An isoleucine sits in a short loop just ahead of a helix, its branched, nonpolar side chain flanked by a glycine and an alanine. It belongs to the target, fructose-like phosphotransferase enzyme IIB component 2 from Bacillota.

Target sequence: MNIIAVTSCATGIAHTYMAATAIKKACRKKGYTCKVEMQGALGIEHELCVKDIEEADMIIFANDVGVLKSQRFEGYEDKIKHTNPHKVVKDPNSIFE

The binder is a nanobody with this starting sequence: QVQLVESGGGLVQAGGSLRLSCAASGSDFEFEAMGWYRQAPGKQRELVAAIDDDGDEFYGDFVKGRFTISRGNAKNTVYLQMNSLSVEDTAVYYCAASAKDKDSVILTYWGQGTQVTVSS

In silico complex, binder last:
Amino acid sequence: MNIIAVTSCATGIAHTYMAATAIKKACRKKGYTCKVEMQGALGIEHELCVKDIEEADMIIFANDVGVLKSQRFEGYEDKIKHTNPHKVVKDPNSIFE
Amino acid sequence: QVQLVESGGGLVQAGGSLRLSCAASGSDFEFEAMGWYRQAPGKQRELVAAIDDDGDEFYGDFVKGRFTISRGNAKNTVYLQMNSLSVEDTAVYYCAASAKDKDSVILTYWGQGTQVTVSS
């Protein structure tokens, strides 16, 4: 499976990156490919391109603030799972539930 | 007005250790997280370590167990203990702190940076 995610957190120096790491590790354990865009203290990092979104089997929004450039995901709502950075850090496998 | 003040940088030989300190002043609120970033010449700034208000710690992959972030007893104070330093750790190290305002906008504060230089 091709998994993509966006992490976005009010504590953008910490939880955005912690959530991204947790998602990558959970995907690796399942043998899934994983690409994570981080929206935090340094702005948008590892920005997902149109091809990444088109090829994704599952999209994860792990956010407690708004996702920047959210228009990129219009038309893909049925693939989007919503969660938050704290839940992902505490229970990474919850992204698959 | 919030100010983050770093200290403890300097010149050190490869294999050596340094302890960086950062204290915040002028804040009426507690930060949800504090941490350290670094920027080497010609490179982009990168996260070194962070600690949140629950005490959870995060480290960049390049740290590989060599650095430890901790909170001080004083409010809004953090330390970075850096061991087994190599020339590749040479960079300006920045203290950072973040909070969310009531409009859910991320407020990020940066220190002026402290130079760490590792000689071979």
């Amino acid at each position: 499976m091709n998994i993509i995610a966006v992490t976005s957190c009010a504590t953008g120096i910490a939880h955005t990156y912690m959530a991204a790491t947790a998602i990558k590790k959970a995907c690796r354990k399942k043998g899934y490919t994983c690409k994570v865009e981080m929206q935090g203290a340094l702005g948008i990092e590892h920005e997902l391109c149109v091809k990444d979104i088109e090829e994704a089997d599952m999209i994860i929004f792990a956010n407690d603030v708004g996702v920047l450039k959210s228009q990129r995901f219009e038309g893909y709502e049925d693939k989007i799972k919503h969660t938050n950075p704290h839940k992902v850090v505490k229970d990474p496998n919850s992204i698959f539930e | 007005q919030v100010q983050l003040v770093e200290s403890g940088g300097g010149l050190v030989q490869a294999g050596g250790s340094l302890r960086l300190s950062c204290a915040a002043s002028g804040s009426d609120f507690e930060f949800e997280a504090m941490g350290w970033y670094r920027q080497a010449p010609g490179k982009q700034r990168e996260l070194v370590a962070a600690i949140d208000d629950d005490g959870d710690e995060f480290y960049g992959d390049f740290v590989k167990g060599r650095f430890t972030i901790s909170r001080g007893n004083a409010k809004n104070t953090v330390y970075l203990q850096m061991n087994s330093l190599s020339v590749e750790d040479t960079a300006v190290y920045y203290c950072a702190a973040s909070a969310k305002d009531k409009d859910s906008v991320i407020l990020t504060y940066w220190g002026q940076g402290t130079q760490v230089t590792v000689s071979s």

Residues are numbered sequentially along each chain, not by an antibody scheme. All structures and effects on binding are computed rather than measured, and may be mistaken. The starting design, which the model cannot place reliably on the target, is the first running best.

## Mutant 1: positions 52 and 104

Substituting D to S at position 52 in CDR2 and S to G at position 104 in CDR3 is predicted to make little difference. The binder's S52 lies against target M18, while its G104 finds no lasting partner. A modelled contact need not mean an improvement, and neither substitution is kept.

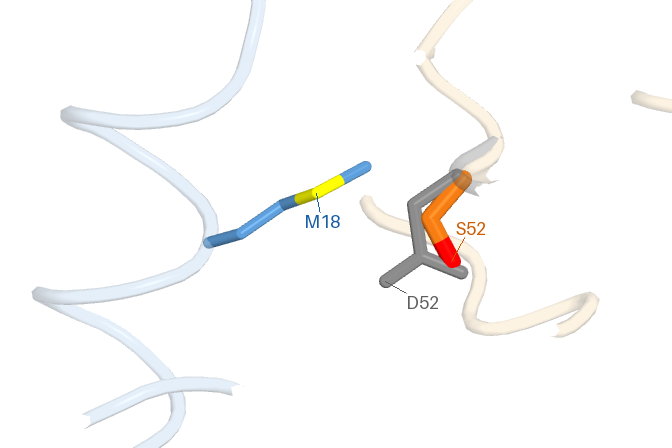
D to S at position 52 is shown near target M18, with the old side chain gray, the new one orange and the target blue. Here and below, any dashes link polar atoms that lie close in one sampled model; some don't hold up in repeat predictions, and the text doesn't count them.

## Mutant 2: positions 33 and 50

The calculation disfavors A to Y at position 33 in CDR1 combined with A to I at position 50 in CDR2. Both replace a methyl group with something much bulkier. Neither design has a dependable placement, so contacts cannot explain the decline.

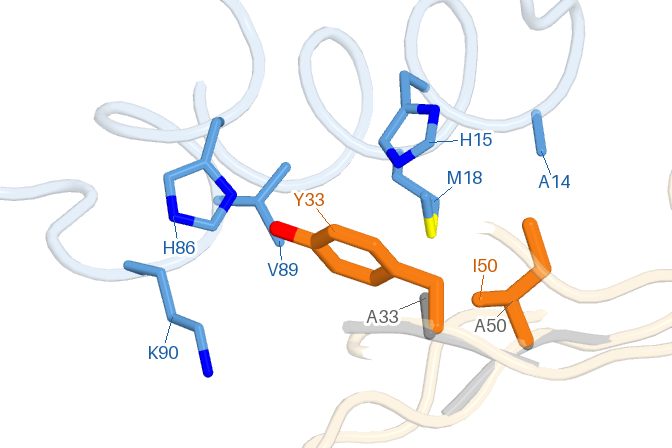
A to Y at position 33 and A to I at position 50 appear with target A14, H15, M18 and V89.

## Mutant 3: positions 56 and 98

With D to N at position 56 in CDR2 and S to L at position 98 in CDR3, the nanobody is expected to be a weaker binder. One substitution removes a charge, and the other trades a hydroxyl for a larger hydrocarbon. The binding geometry stays uncertain, and neither can be blamed alone.

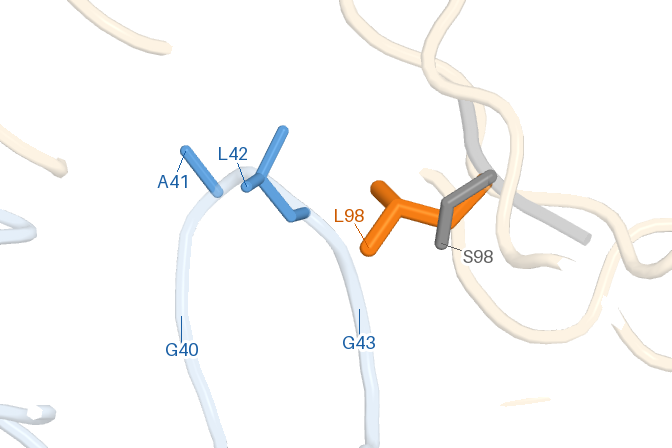
S to L at position 98 is drawn with target G40, A41, L42 and G43.

## Mutant 4: positions 100 and 106

Pairing K to W at position 100 with I to F at position 106 is predicted to be harmful. Aromatic rings can bury a large surface, but these additions to CDR3 produce no settled complex. The starting design remains the running best.

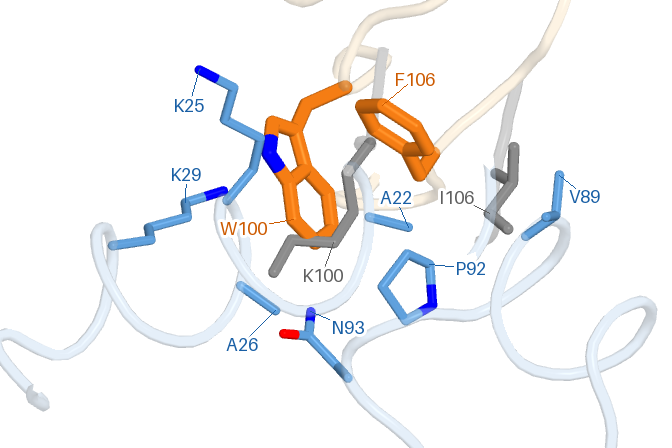
K to W at position 100 and I to F at position 106 appear with target residues including K25, K29, V89 and P92.

## Mutant 5: positions 106 and 108

Together, I to A at position 106 and T to G at position 108 are predicted to stabilize the complex greatly. The nanobody now takes a defined position, with its A106 against target A10 and its G108 grazing target T11 and I13. Both substitutions trim CDR3, which may let it approach the target loop, although this mutant cannot separate their effects. Both are carried forward in the new running best.

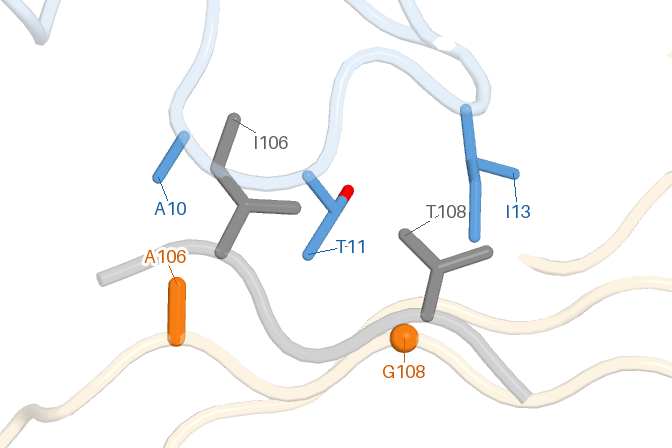
I to A at position 106 and T to G at position 108 are shown beside target A10, T11 and I13.

## Mutant 6: position 108

The reversal G to T at position 108 makes the nanobody far less likely to bind, by the model. Glycine skims target T11 and I13, whereas threonine skims I13 and A41. Elsewhere, binder S98 loses its hydrogen bond to target T11 and binder D56 leaves target V89, while binder E32, A33 and A50 meet target T11, I13 and A14, respectively. Since A106 is unchanged, this comparison isolates the value of the binder's glycine, probably its small size or backbone freedom.

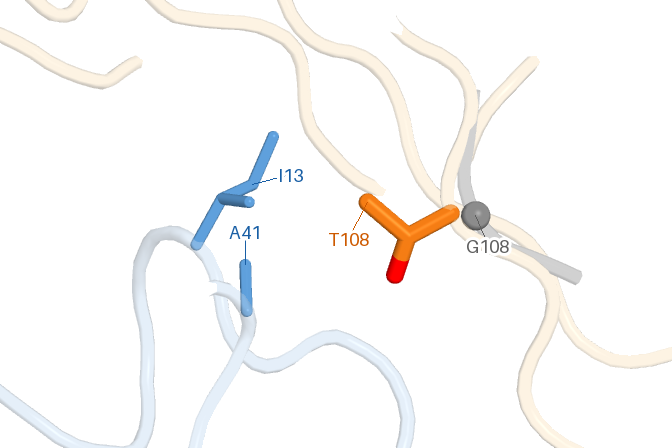
G to T at position 108 is seen with target I13 and A41.

## Mutant 7: positions 98 and 108

Combining S to T at position 98 with G to T at position 108 is strongly disfavored by the calculation. Binder T98 touches target T11 and G12 without serine's hydrogen bond, and binder T108 rests on target A41. Target I13 loses its backbone hydrogen bond from binder Y37 and its contact with binder A96. New contacts at target A14 and L42 evidently do not compensate.

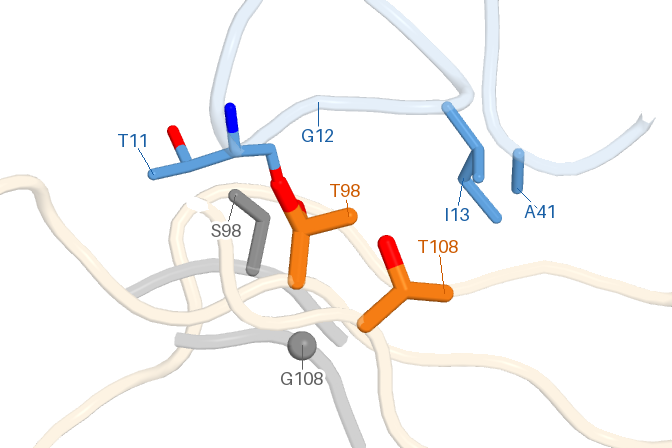
S to T at position 98 and G to T at position 108 appear with target T11, G12, I13 and A41.

## Mutant 8: position 58

F to Y at position 58 in CDR2 is predicted to be harmless, with no gain. Either ring lies against Y17, M18 and T21 on the target helix, so the added hydroxyl seems to matter little. The running best keeps phenylalanine.

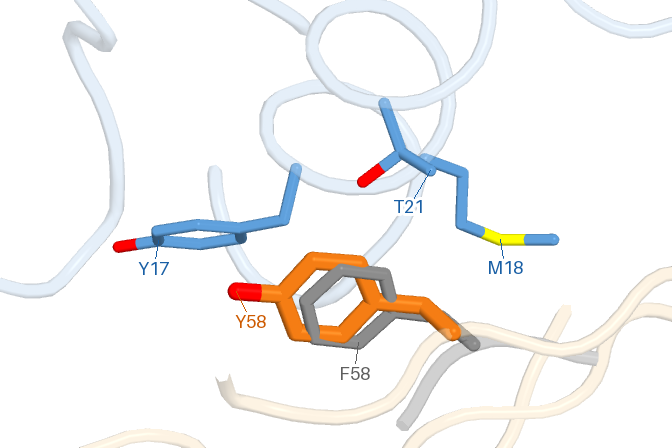
F to Y at position 58 is drawn beside target Y17, M18 and T21.

## Mutant 9: position 52

A much weaker binder is expected from D to K at position 52. In the running best, this aspartate hydrogen-bonds to target H15 and contacts target M18; with lysine, the model finds no reliable arrangement. A long, positive side chain plausibly suits neither the space nor the histidine that a short carboxylate pairs with.

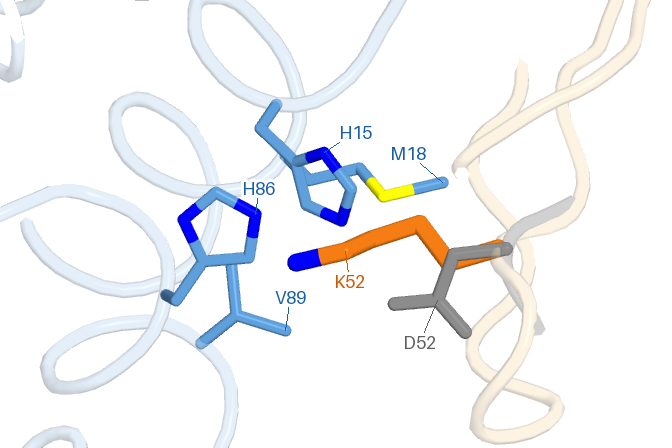
D to K at position 52 is overlaid on the earlier complex, with target H15, M18, H86 and V89.

## Mutant 10: position 106

A to Q at position 106 is predicted to destabilize the complex. Glutamine keeps alanine's contact with target A10 and adds a hydrogen bond to that residue's backbone, so the contacts alone do not explain the loss. Immobilizing a flexible polar side chain and stripping away its water may cost more than the bond returns.

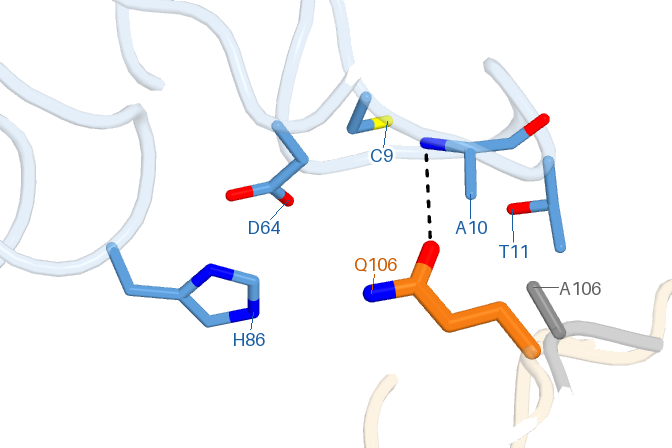
A to Q at position 106 appears among target C9, A10, T11, D64 and H86.

## Mutant 11: positions 51 and 56

The calculation is indifferent to I to R at position 51 together with D to W at position 56. Either residue at binder position 51 only brushes target M18, and tryptophan at 56 leans on target V89 as aspartate does. These CDR2 positions appear to tolerate very different chemistry, at least as a pair. Neither substitution is kept.

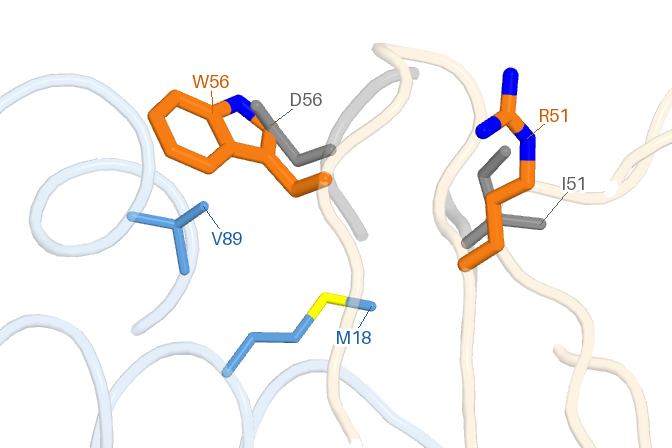
I to R at position 51 and D to W at position 56 are shown with target M18 and V89.

## Mutant 12: position 108

By the model, G to D at position 108 leaves the nanobody less likely to bind. Aspartate makes glancing contact with target A10, G12, I13 and A41, none of which offers a countercharge. The wider interface rearranges as it does with threonine, again losing the hydrogen bond from binder S98 to target T11. The penalty is smaller, but the shared pattern suggests that simply having a side chain here disturbs the fit.

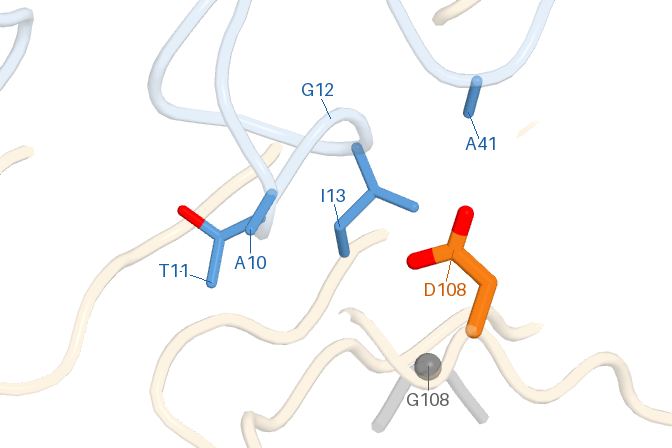
G to D at position 108 is seen with target A10, T11, G12, I13 and A41.

## Mutant 13: positions 54 and 98

D to S at position 54 with S to G at position 98 is predicted to be about neutral. The salt bridge from binder D54 to target K90 disappears, as does the hydrogen bond from binder S98 to target T11. Target I13 trades side-chain contact with binder Y37 and A96 for binder A33, while CDR2 gains packing at target A14 and H15 and loses it at V89. The polar links thus seem replaceable, and the running best stands.

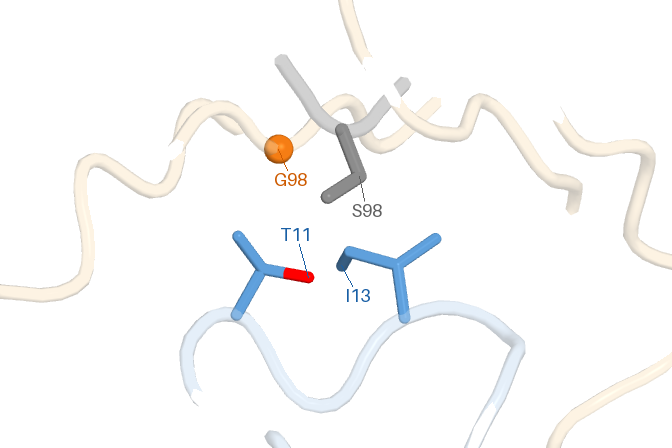
S to G at position 98 is drawn with target T11 and I13.

## Mutant 14: positions 32 and 108

E to Q at position 32 in CDR1 plus G to F at position 108 is predicted to be very harmful. Binder residue 32 moves from the fringe of target H15 and H86 to T11, and the new ring meets target G12, I13, G40 and A41. The nanobody shifts: its Y37 hydrogen-bonds to target Y17 instead of the I13 backbone, and CDR2 loses its links to target V89 and K90. The ring may win its contacts by displacing the binder, though its effect is not isolated.

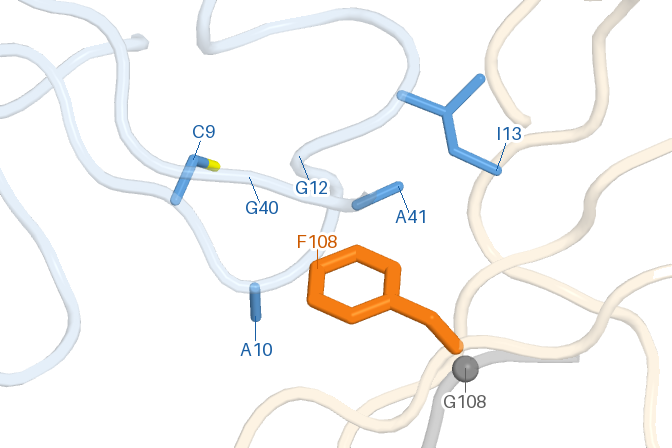
G to F at position 108 appears with target residues including G12, I13, G40 and A41.

## Mutant 15: positions 57 and 96

The mutant carrying E to M at position 57 and A to W at position 96 is expected to be a weaker binder. Residue 57 of the binder remains marginal, brushing target A14 as well as M18. In the framework, tryptophan reaches beyond alanine's partner, target I13, to A41. The binder moves, separating its Y37 from target I13 and its D54 from target K90, which suggests too much bulk beside the isoleucine.

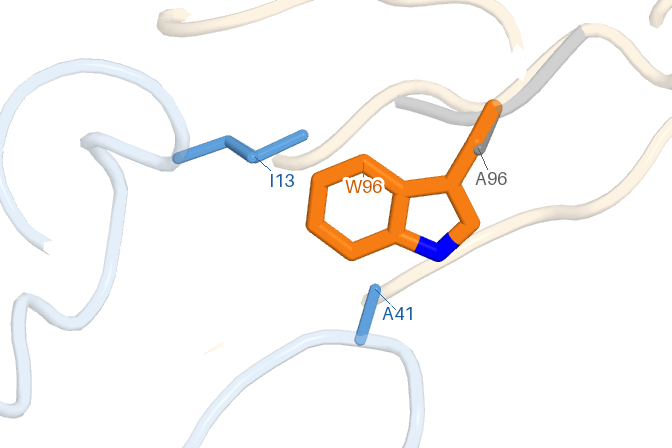
A to W at position 96 is shown beside target I13 and A41.

## Mutant 16: positions 52 and 107

D to K at position 52 alongside L to Y at position 107 is predicted to destabilize the complex severely. In the running best, binder D52 engages target H15 and M18, while binder L107 scarcely reaches target T11. The mutant cannot be placed with confidence. Lysine alone has the same effect, so tyrosine offers no apparent rescue.

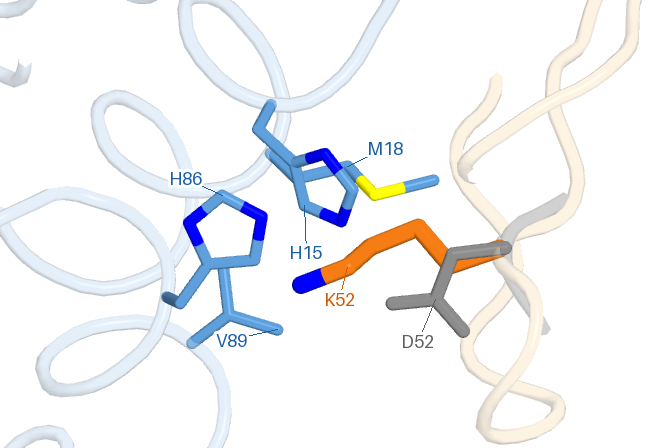
D to K at position 52 is superimposed on the earlier complex, near target H15, M18, H86 and V89.

## Mutant 17: position 58

The calculation favors F to A at position 58. Alanine still contacts target Y17 and M18 but gives up T21, and binder A50 gains contact with target A14. Removing the ring, which phenylalanine and tyrosine share, may let CDR2 settle more comfortably against the helix. The A14 contact also occurs in disfavored mutants, however, so it is not a sufficient explanation. This mutant becomes the running best.

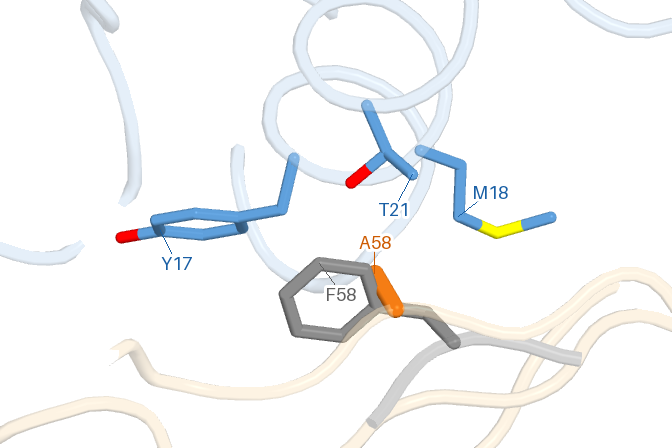
F to A at position 58 is drawn with target Y17, M18 and T21.

## What the target asks of a binder

The best design overall has this sequence: QVQLVESGGGLVQAGGSLRLSCAASGSDFEFEAMGWYRQAPGKQRELVAAIDDDGDEAYGDFVKGRFTISRGNAKNTVYLQMNSLSVEDTAVYYCAASAKDKDSVALGYWGQGTQVTVSS

It carries F to A at position 58, I to A at position 106 and T to G at position 108. It is expected to be a far stronger binder than the starting design, although its interface is predicted with only moderate confidence.

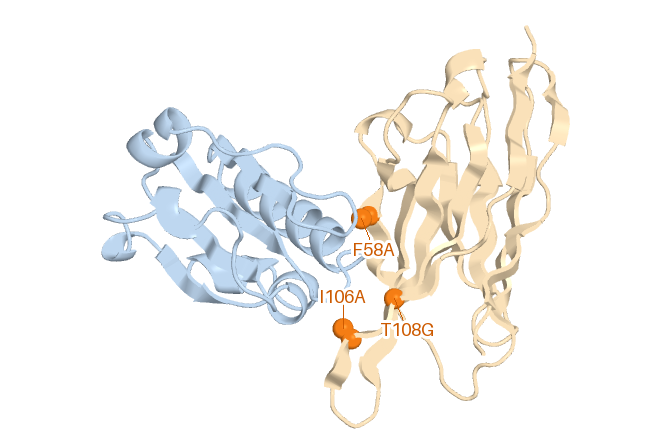
The whole complex shows the target in pale blue and the binder in pale orange, with side chains that differ from the start as orange spheres.

The predictions favor a binder that leaves room for the target loop from A10 to I13. The clearest preference is glycine at binder position 108, where every mutant with a side chain fares worse. Alanine at 106 suits target A10 better than glutamine does, and small residues at 96 and 98 meet target I13 and T11. The framework supplies larger partners, seen in the model but never varied: binder Y37 hydrogen-bonds to the backbone of target I13 and joins binder R45 against target L42, while binder L47 meets target Y17.

Along the target helix, the predictions favor alanine over an aromatic ring at binder position 58, facing target Y17 and M18. They also support keeping alanine at 50 against target A14 and aspartate at 52 against target M18. Binder position 56 touches target V89 but appears permissive. The substitutions to avoid, by the model, are lysine at 52 and added bulk facing the target loop, even when the larger residue makes new contacts of its own.